# Reshaping a minibinder against an ester cyclase

The target is an ester cyclase from Ktedonobacteraceae.

Target sequence: MSVEENKVLVCRAVKAIWNRGDLSYVDGAYSSGYLHHDSNLPAVRTREDFKRWVAESRNAFPDVHVTTEDLIAEHDKVMCRLIVQGTYASPFGMLTSIPTTGKPITVSGVVIFRVVGGKIAEDWYHIDTLSIMQQLGLLPVVRIMSA

Starting minibinder: SNYFLGLSASQMAFIKFLARQVKEALEKKAKKKGLDSIDDIDEDEELKITPPVGPNGSIKLEVIVSLRQLRFMEKMIDYYDNQ

Here is the predicted structure of the unmutated complex.
């Protein structure tokens, strides 16, 4: 596939999965040997792990919306700069004891996708999750004072 | 399972440092008020602390923190250490 076709494939996948919550899209658009990479979430690796992670994220942020800002592609790679927005609405997982703030969150991230044979074979997520936690009031505000 | 947010190893190292500083400060506050434990402090009451960092403690952080935030940091540390 051309690099332009790879960009379209990735953009469609992001919108279907994150914006529409169509997890069955993963079954068709991602290879059976798909590998997910996020150093913040090393336990999320397989296609089934990724589907579960998306579902958990959408439970916490049912109105999640991802905007694809920049798309850069070369060879079998597509880099996508993302803006992620949502409102924390529902406790889930380790967040079950944390009250909803009702605040919207807005964070940026980058994902690199490897596309093989018209399917996403592998990706690397770099999302600013520290900023998410700070915007939710889960982590303190920290400032540096002069000595 | 069911943890959808995470931090890098270097970020978690800072979270561990900060949690120790915050816990120590809250324990001192509870003792000064004659409380049995930090669990008796209003969970959303803000405490300002200034932990020293850098060479000879010459850089100070200003941190505004609550017991609720300490409890979240402790949950994160537990999850991170048990992966």
């Amino acid at each position: 596939m051309s690099v332009e076709e790879n960009k379209v494939l990735v953009c469609r996948a992001v919108k279907a999965i994150w914006n529409r919550g169509d997890l069955s899209y993963v079954d068709g658009a991602y290879s059976s040997g798909y590998l997910h990479h996020d150093s913040n979430l090393p336990a999320v690796r397989t296609r089934e792990d990724f589907k579960r992670w998306v579902a958990e994220s959408r439970n916490a942020f049912p109105d999640v919306h991802v905007t694809t800002e920049d798309l850069i592609a070369e060879h079998d790679k597509v880099m996508c700069r993302l803006i992620v927005q949502g409102t924390y609405a529902s406790p889930f997982g380790m967040l079950t004891s944390i009250p909803t703030t009702g605040k919207p969150i807005t964070v940026s991230g980058v994902v690199i996708f490897r596309v093989v044979g018209g399917k996403i074979a592998e990706d690397w997520y770099h999302i600013d999750t520290l900023s998410i936690m700070q915007q939710l009031g889960l982590l303190p505000v920290v400032r540096i004072m002069s000595a | 399972s069911n943890y959808f947010l995470g931090l890098s190893a270097s970020q978690m190292a800072f979270i561990k440092f900060l949690a120790r500083q915050v816990k120590e400060a809250l324990e001192k506050k509870a003792k000064k008020k004659g409380l049995d434990s930090i669990d008796d402090i209003d969970e959303d009451e803000e405490l300002k602390i200034t932990p020293p960092v850098g060479p000879n403690g010459s850089i100070k952080l200003e941190v505004i923190v609550s017991l609720r935030q300490l409890r979240f940091m402790e949950k994160m540390i537990d999850y991170y250490d048990n992966q």

All structures here are computer models, and the effects on binding are predicted from them rather than measured.

## Mutant 1: lysine in place of Phe4, isoleucine in place of Val63

Assume these substitutions enter the starting binder. Is binding predicted to drop?

Result: Yes, sharply. Originally, the binder's loop residue Phe4 rests against target Ser57 and Ala60, and its strand residue Val63 against target Pro140 and Val142. The mutant cannot be placed reliably. Lysine may be a poor substitute for a nonpolar ring, but either change could be responsible.

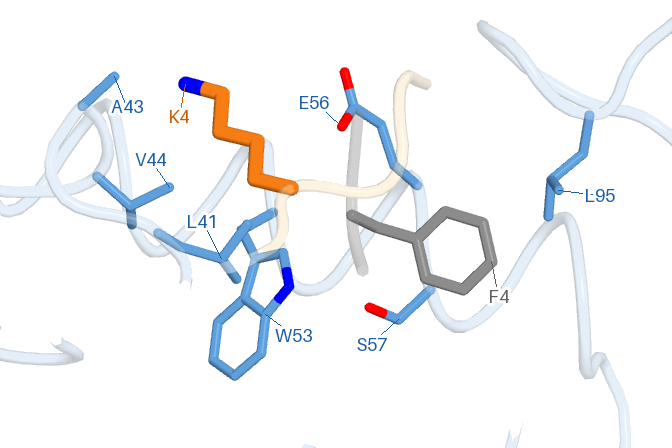
Lysine in place of Phe4, overlaid on the earlier pose near target Trp53 and Ser57, with the old side chain gray, the new one orange and target residues blue. In every panel, a dashed line is a polar contact in that particular model; the text follows the consensus of the predictions, so the two can differ.

## Mutant 2: glutamine in place of Ser1, leucine in place of Tyr3, glycine in place of Leu5

How do these loop substitutions affect the predicted favourability of binding?

Result: It goes down. Position 1 stays peripheral and Leu3 gains contact with target Ser57 and Phe61, but Gly5 gives up leucine's hold on target Thr129 and Ile132. The binder's Gly6 also switches its hydrogen bond from target Thr129 to Asn40, suggesting a rearranged loop.

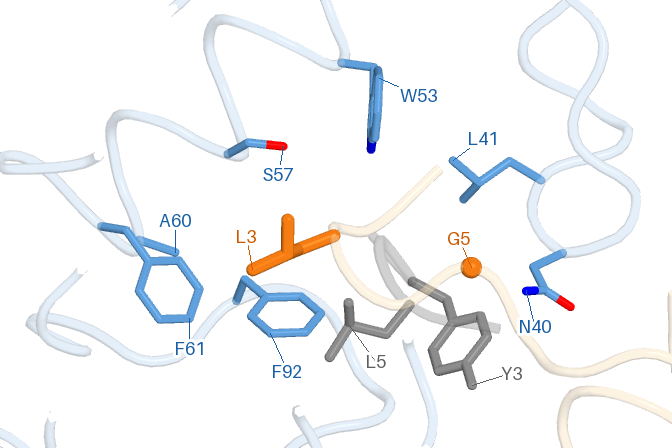
Leucine in place of Tyr3 and glycine in place of Leu5 near target Leu41 and Phe61, with the old binder overlaid on the new pose.

## Mutant 3: glycine in place of Ser8, arginine in place of Phe72

Is this pair predicted to be favourable or unfavourable for binding?

Result: Strongly unfavourable. Gly8 keeps the backbone hydrogen bond to target Asn40. Phe72, on the binder's second helix, lies among target Met94, Leu95, Ile98, Met133, Leu138 and Leu139. Arginine retains only Leu138 and bonds to target Gly137's backbone, probably poor compensation for leaving that greasy patch.

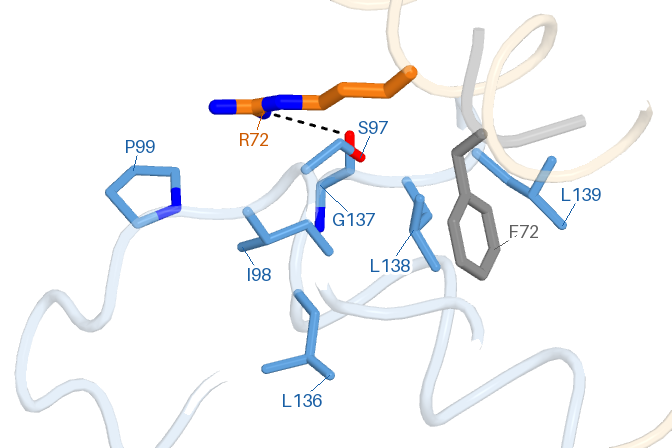
Arginine in place of Phe72 near target Gly137 and Leu138.

## Mutant 4: phenylalanine in place of Lys48, histidine in place of Gln69

Suppose both are introduced. Is binding predicted to drop?

Result: No, it is predicted to rise, and this mutant becomes the current lead. On the second helix, His69 preserves glutamine's hydrogen bond to target Gly137's backbone and its contacts with target Leu138, Leu139 and Pro140. Strand position 48 has no lasting contact either way. The contacts do not explain the gain.

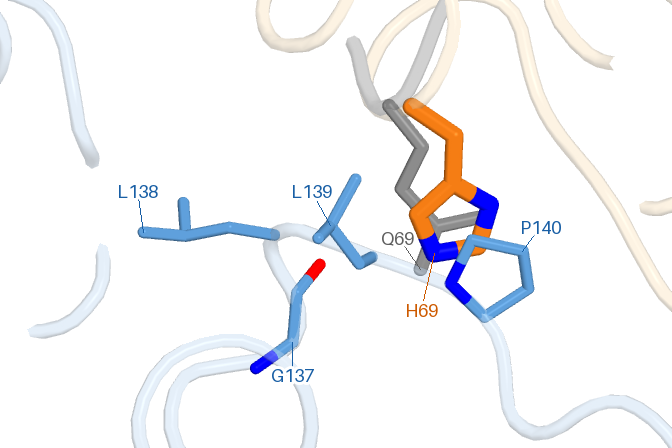
Histidine in place of Gln69 beside target Gly137 through Pro140.

## Mutant 5: glycine in place of Leu5, asparagine in place of Leu7

What happens to the predicted favourability of binding?

Result: It falls steeply, and no dependable pose emerges. In the current lead, these loop leucines cover target Thr129, Leu130, Ile132 and Met133. Losing both plausibly removes a hydrophobic anchor.

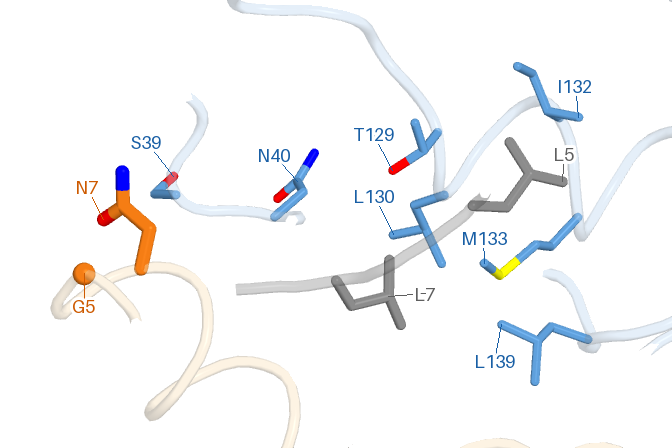
Glycine in place of Leu5 and asparagine in place of Leu7, overlaid on the earlier pose near target Ile132 and Met133.

## Mutant 6: serine in place of Asn2, asparagine in place of His69, arginine in place of Phe72

State whether the predicted effect is favourable or unfavourable.

Result: Very unfavourable. Ser2 keeps target Phe92 but loses Gly93, while the shorter Asn69 loses the bond to target Gly137. Arg72 bonds there instead, abandoning target Leu95, Met133, Leu138 and Leu139. As in mutant 3, charge seems ill suited to this patch.

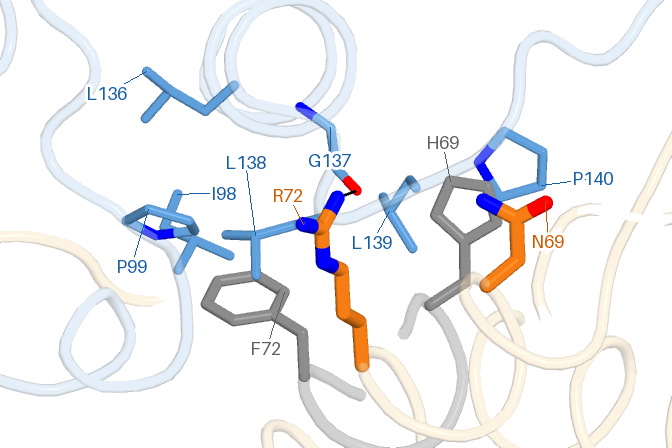
Asparagine in place of His69 and arginine in place of Phe72 near target Ile98, Gly137 and Pro140.

## Mutant 7: leucine in place of Tyr3, asparagine in place of Ser8, aspartate in place of Tyr79

Assume all three are made. Is binding predicted to drop?

Result: Yes. Asn8 adds a hydrogen bond to target Asn40, but Leu3 trades target Met94 for Glu56, and helix residue Asp79 loses tyrosine's light contact with Met94. Uncovering that methionine may outweigh the new bond.

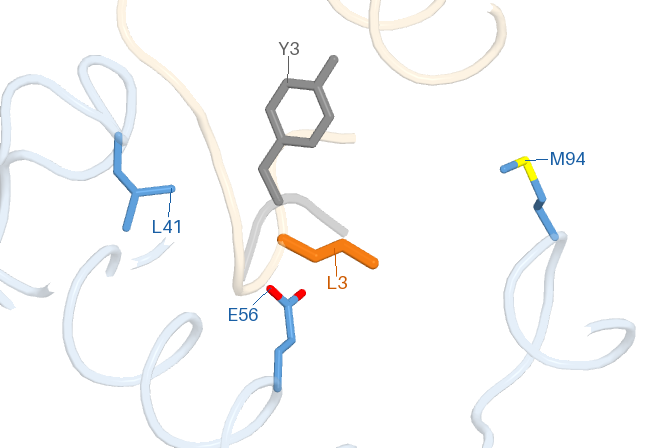
Leucine in place of Tyr3 near target Glu56 and Met94.

## Mutant 8: threonine in place of Leu7, isoleucine in place of Val65

How is the predicted favourability of binding affected?

Result: It drops greatly, leaving the pose uncertain. In the current lead, Leu7 meets target Leu130 and Met133, and strand residue Val65 meets target Pro140. Threonine, like asparagine earlier, may be too small and polar at position 7, though neither is tested alone.

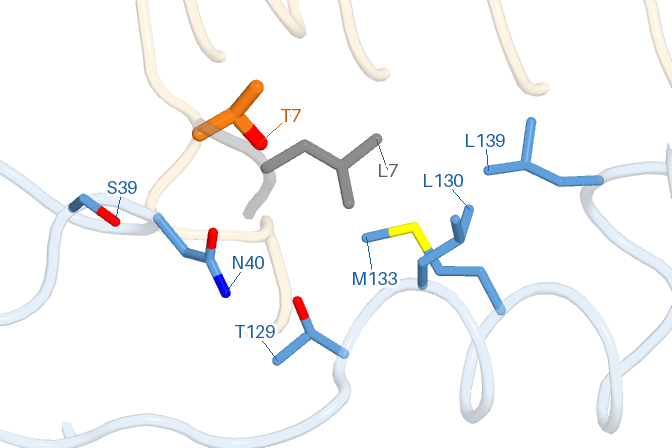
Threonine in place of Leu7, overlaid on the earlier pose near target Leu130 and Met133.

## Mutant 9: asparagine in place of Ser8, proline in place of Leu67, leucine in place of Met76

Is this combination predicted to be favourable or unfavourable?

Result: Favourable, and all three join the current lead. Asn8 keeps serine's contacts with target Ser39 and Asn40. On the second helix, Leu76 keeps target Met133 but loses Leu139, and position 67 stays clear of the target. Proline might steady the helix's start, but the contacts reveal no cause.

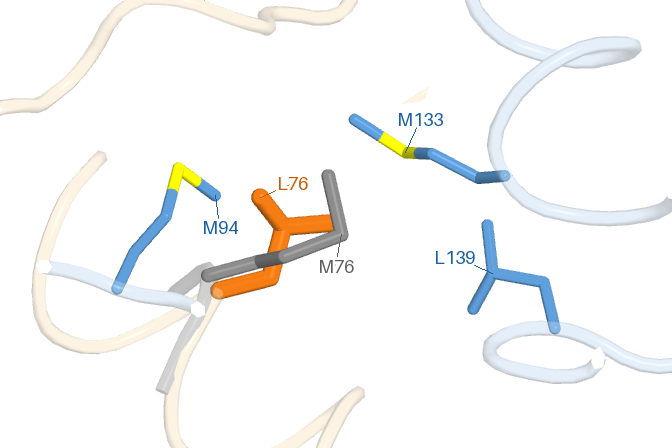
Leucine in place of Met76 near target Met133 and Leu139.

## Mutant 10: proline in place of Phe4, aspartate in place of Gln11, glutamate in place of Lys75

With these introduced, is binding predicted to drop?

Result: Yes. Pro4 preserves the backbone bond to target Trp53 but loses target Ala60, Phe92 and Leu95, probably because its ring reaches less far. On the helices, Asp11 loses faint contacts and Glu75 gains a hydrogen bond to target Ser97.

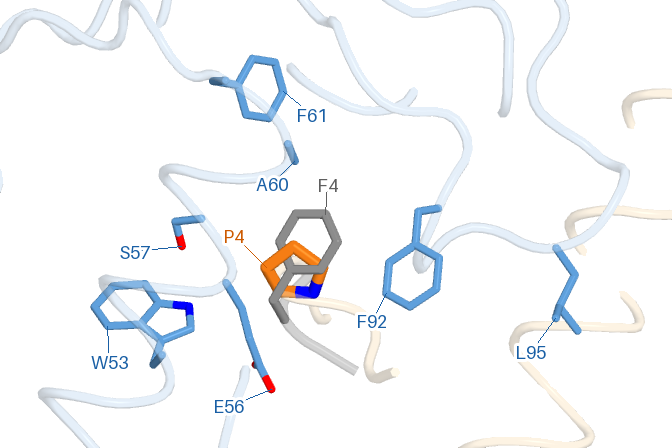
Proline in place of Phe4 near target Trp53, Phe92 and Leu95.

## Mutant 11: leucine in place of Tyr3, proline in place of Phe4

Which way does the predicted favourability of binding move?

Result: Down. Leu3 retains target Met94 but loses Leu41, and Pro4 again misses target Phe92 and Leu95. Smaller side chains appear to cover this nonpolar surface less well than the aromatic pair.

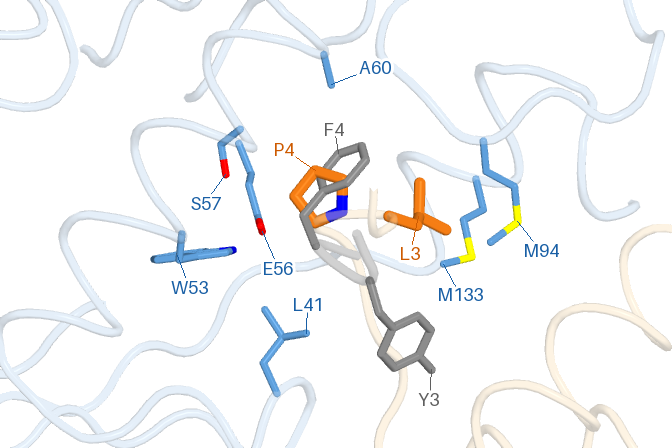
Leucine in place of Tyr3 and proline in place of Phe4 near target Leu41, Trp53 and Met94.

## Mutant 12: tyrosine in place of Phe72, leucine in place of Lys75

State whether these are predicted to be favourable or unfavourable.

Result: Highly unfavourable. Position 75 only grazes the target either way. Tyr72 shifts toward target Ile98 and Gly137, leaving Met94, Leu95, Met133 and Leu139. The hydrophobic patch may not accommodate its hydroxyl.

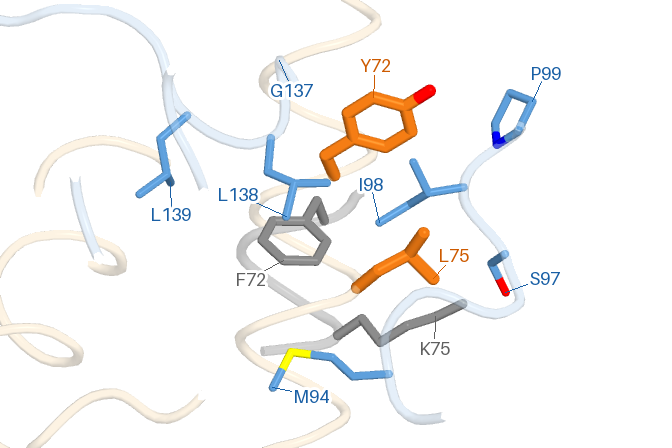
Tyrosine in place of Phe72 and leucine in place of Lys75 near target Ser97, Ile98 and Leu138.

## Mutant 13: proline in place of Phe4, glutamate in place of Ile64, glutamate in place of Lys75

Assume these enter the current lead. Is binding predicted to drop?

Result: Yes. Both glutamates merely brush the target, like the residues they replace. Pro4 keeps target Phe92 this time but loses Glu56, Ala60 and Leu95. Every Pro4 mutant loses Leu95, making proline the likeliest cause.

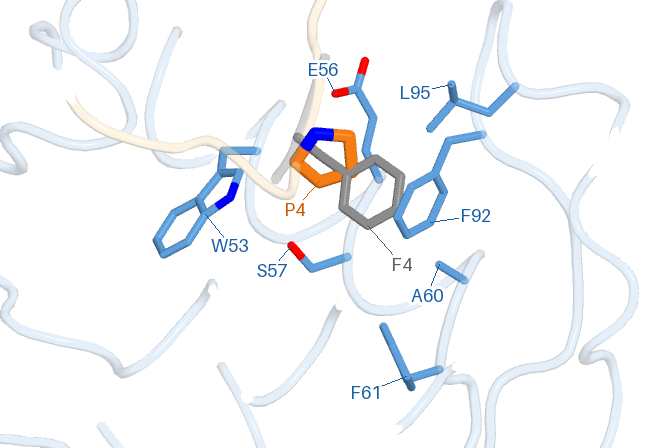
Proline in place of Phe4 near target Ser57, Phe92 and Leu95.

## Mutant 14: glutamate in place of Ile64, lysine in place of Arg71

How does this pair affect the predicted favourability of binding?

Result: It is essentially unaffected, and the current lead stays. Strand position 64 still skims target Pro140, and helix position 71 loses only a faint contact with target Ser97, so both seem peripheral. The binder's Glu62 gains a salt bridge to target Arg143 without evident benefit.

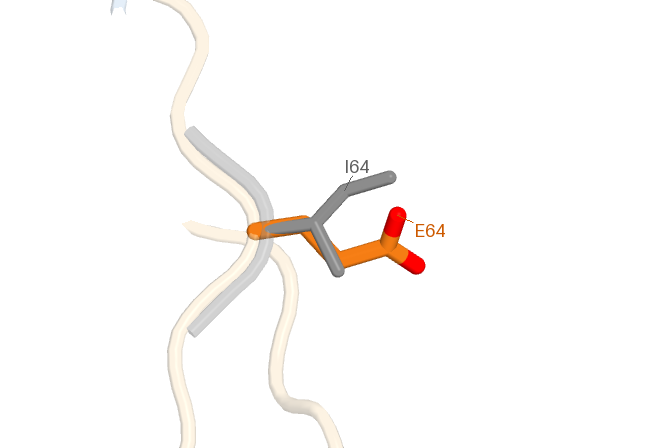
Glutamate in place of Ile64, with no target residue close enough to draw.

## Mutant 15: alanine in place of Gly6, serine in place of Asn8, glutamine in place of His69

Are these predicted to be favourable or unfavourable?

Result: Markedly unfavourable. Gln69 keeps histidine's contacts. Ala6 bonds to target Asn40 instead of Thr129, Ser8 disengages, and the binder's Phe4 loses its bond to target Trp53. Since Ser8 and Gln69 both make contacts in the starting design, alanine's added methyl may be what displaces the loop.

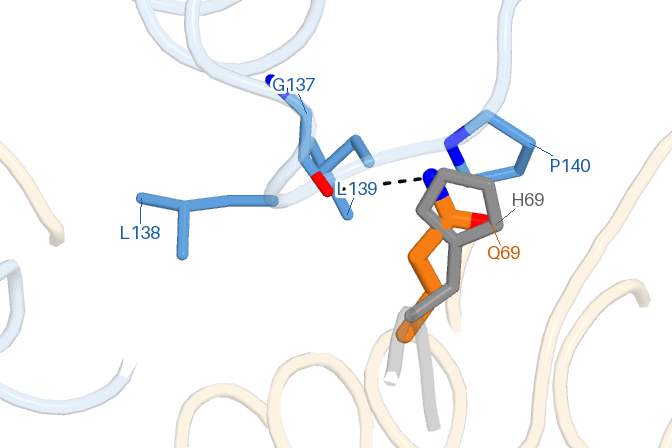
Glutamine in place of His69 beside target Gly137 through Pro140.

## Mutant 16: serine in place of Tyr3, tyrosine in place of Phe72

Suppose both are made. Is binding predicted to drop?

Result: Yes, substantially. Ser3 only grazes target Leu41 and Met94, which tyrosine covers. Tyr72 makes the same shift as in mutant 12, strengthening the inference that its hydroxyl fits poorly.

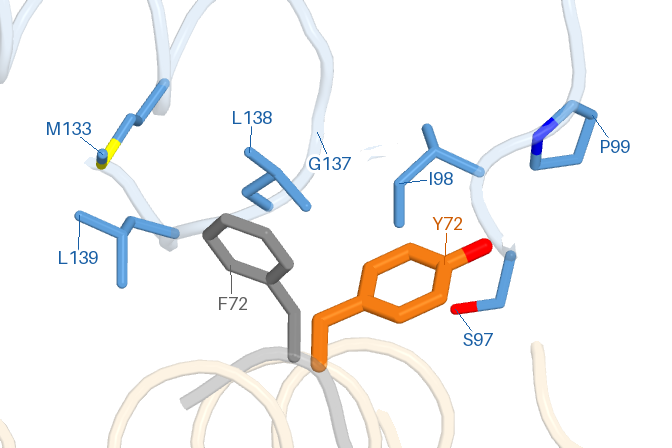
Tyrosine in place of Phe72 near target Ile98, Gly137 and Leu138.

## Mutant 17: valine in place of Asn2, lysine in place of Phe14, tryptophan in place of Tyr79

What becomes of the predicted favourability of binding?

Result: It falls a long way. Val2 loses target Phe92 and Gly93, and Lys14, on the first helix, loses target Val142. Trp79 still touches target Met94 but lacks tyrosine's hydrogen bond to its backbone. Any of these losses could matter.

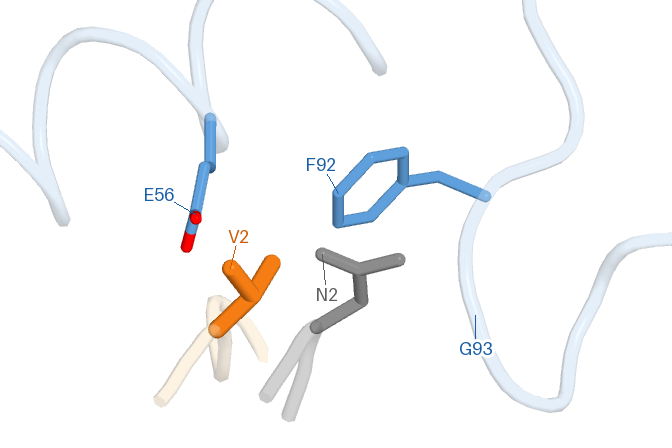
Valine in place of Asn2 near target Phe92 and Gly93.

## Mutant 18: isoleucine in place of Phe4, asparagine in place of Gly6, phenylalanine in place of His69

State whether the predicted effect on binding is favourable or unfavourable.

Result: Severely unfavourable, with no trustworthy pose. Isoleucine lacks Phe4's broad ring, asparagine may crowd the loop where Gly6 bonds to target Thr129, and phenylalanine cannot make His69's side-chain bond to target Gly137. Their shares cannot be separated.

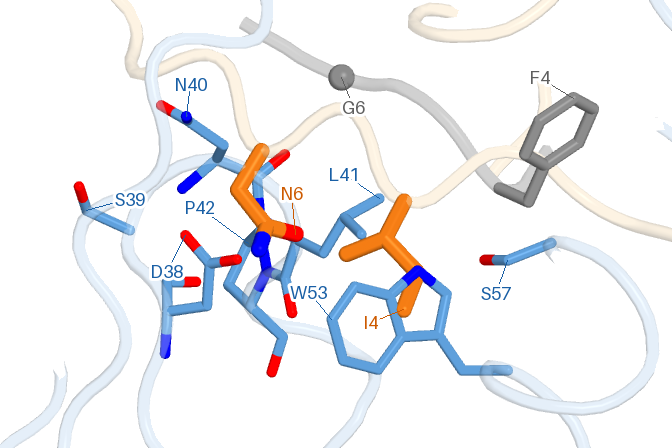
Isoleucine in place of Phe4 and asparagine in place of Gly6, overlaid on the earlier pose near target Asn40 and Trp53.

## What this target wants

The best design is mutant 9, carrying Asn8, Phe48, Pro67, His69 and Leu76. It is predicted to bind far better than the start, with a confidently modelled interface.

Final sequence: SNYFLGLNASQMAFIKFLARQVKEALEKKAKKKGLDSIDDIDEDEELFITPPVGPNGSIKLEVIVSPRHLRFMEKLIDYYDNQ

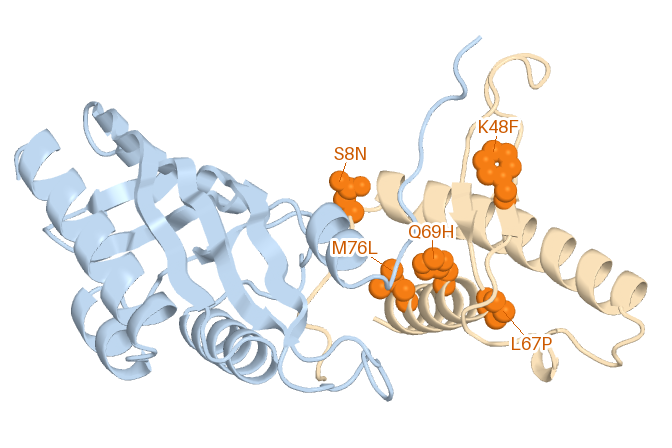
The final complex, with the target pale blue, the binder pale orange and side chains that differ from the start as orange spheres.

In the binder's opening loop, the predictions favour aromatic Tyr3 and Phe4 over target Leu41, Phe92, Met94 and Leu95, and leucines at 5 and 7 against target Leu130, Ile132 and Met133. Between them they favour glycine, bonded to target Thr129.

On the second helix, they favour Phe72 in the patch around target Met133 and Leu139, a donor such as His69 that reaches target Gly137's backbone, and Tyr79 against target Met94. The binder's Lys60 and Glu62 pair backbone to backbone with target Met145 and Arg143, while its nonpolar Phe14, Leu61, Val63 and Val65 cover target Pro140, Val142 and Ile144.

Because substitutions always come in groups, individual preferences remain inferences. The predictions argue against shrinking the loop's hydrophobic side chains, enlarging Gly6, or putting a charge or hydroxyl at position 72, and a new hydrogen bond does not appear to repay lost nonpolar contact.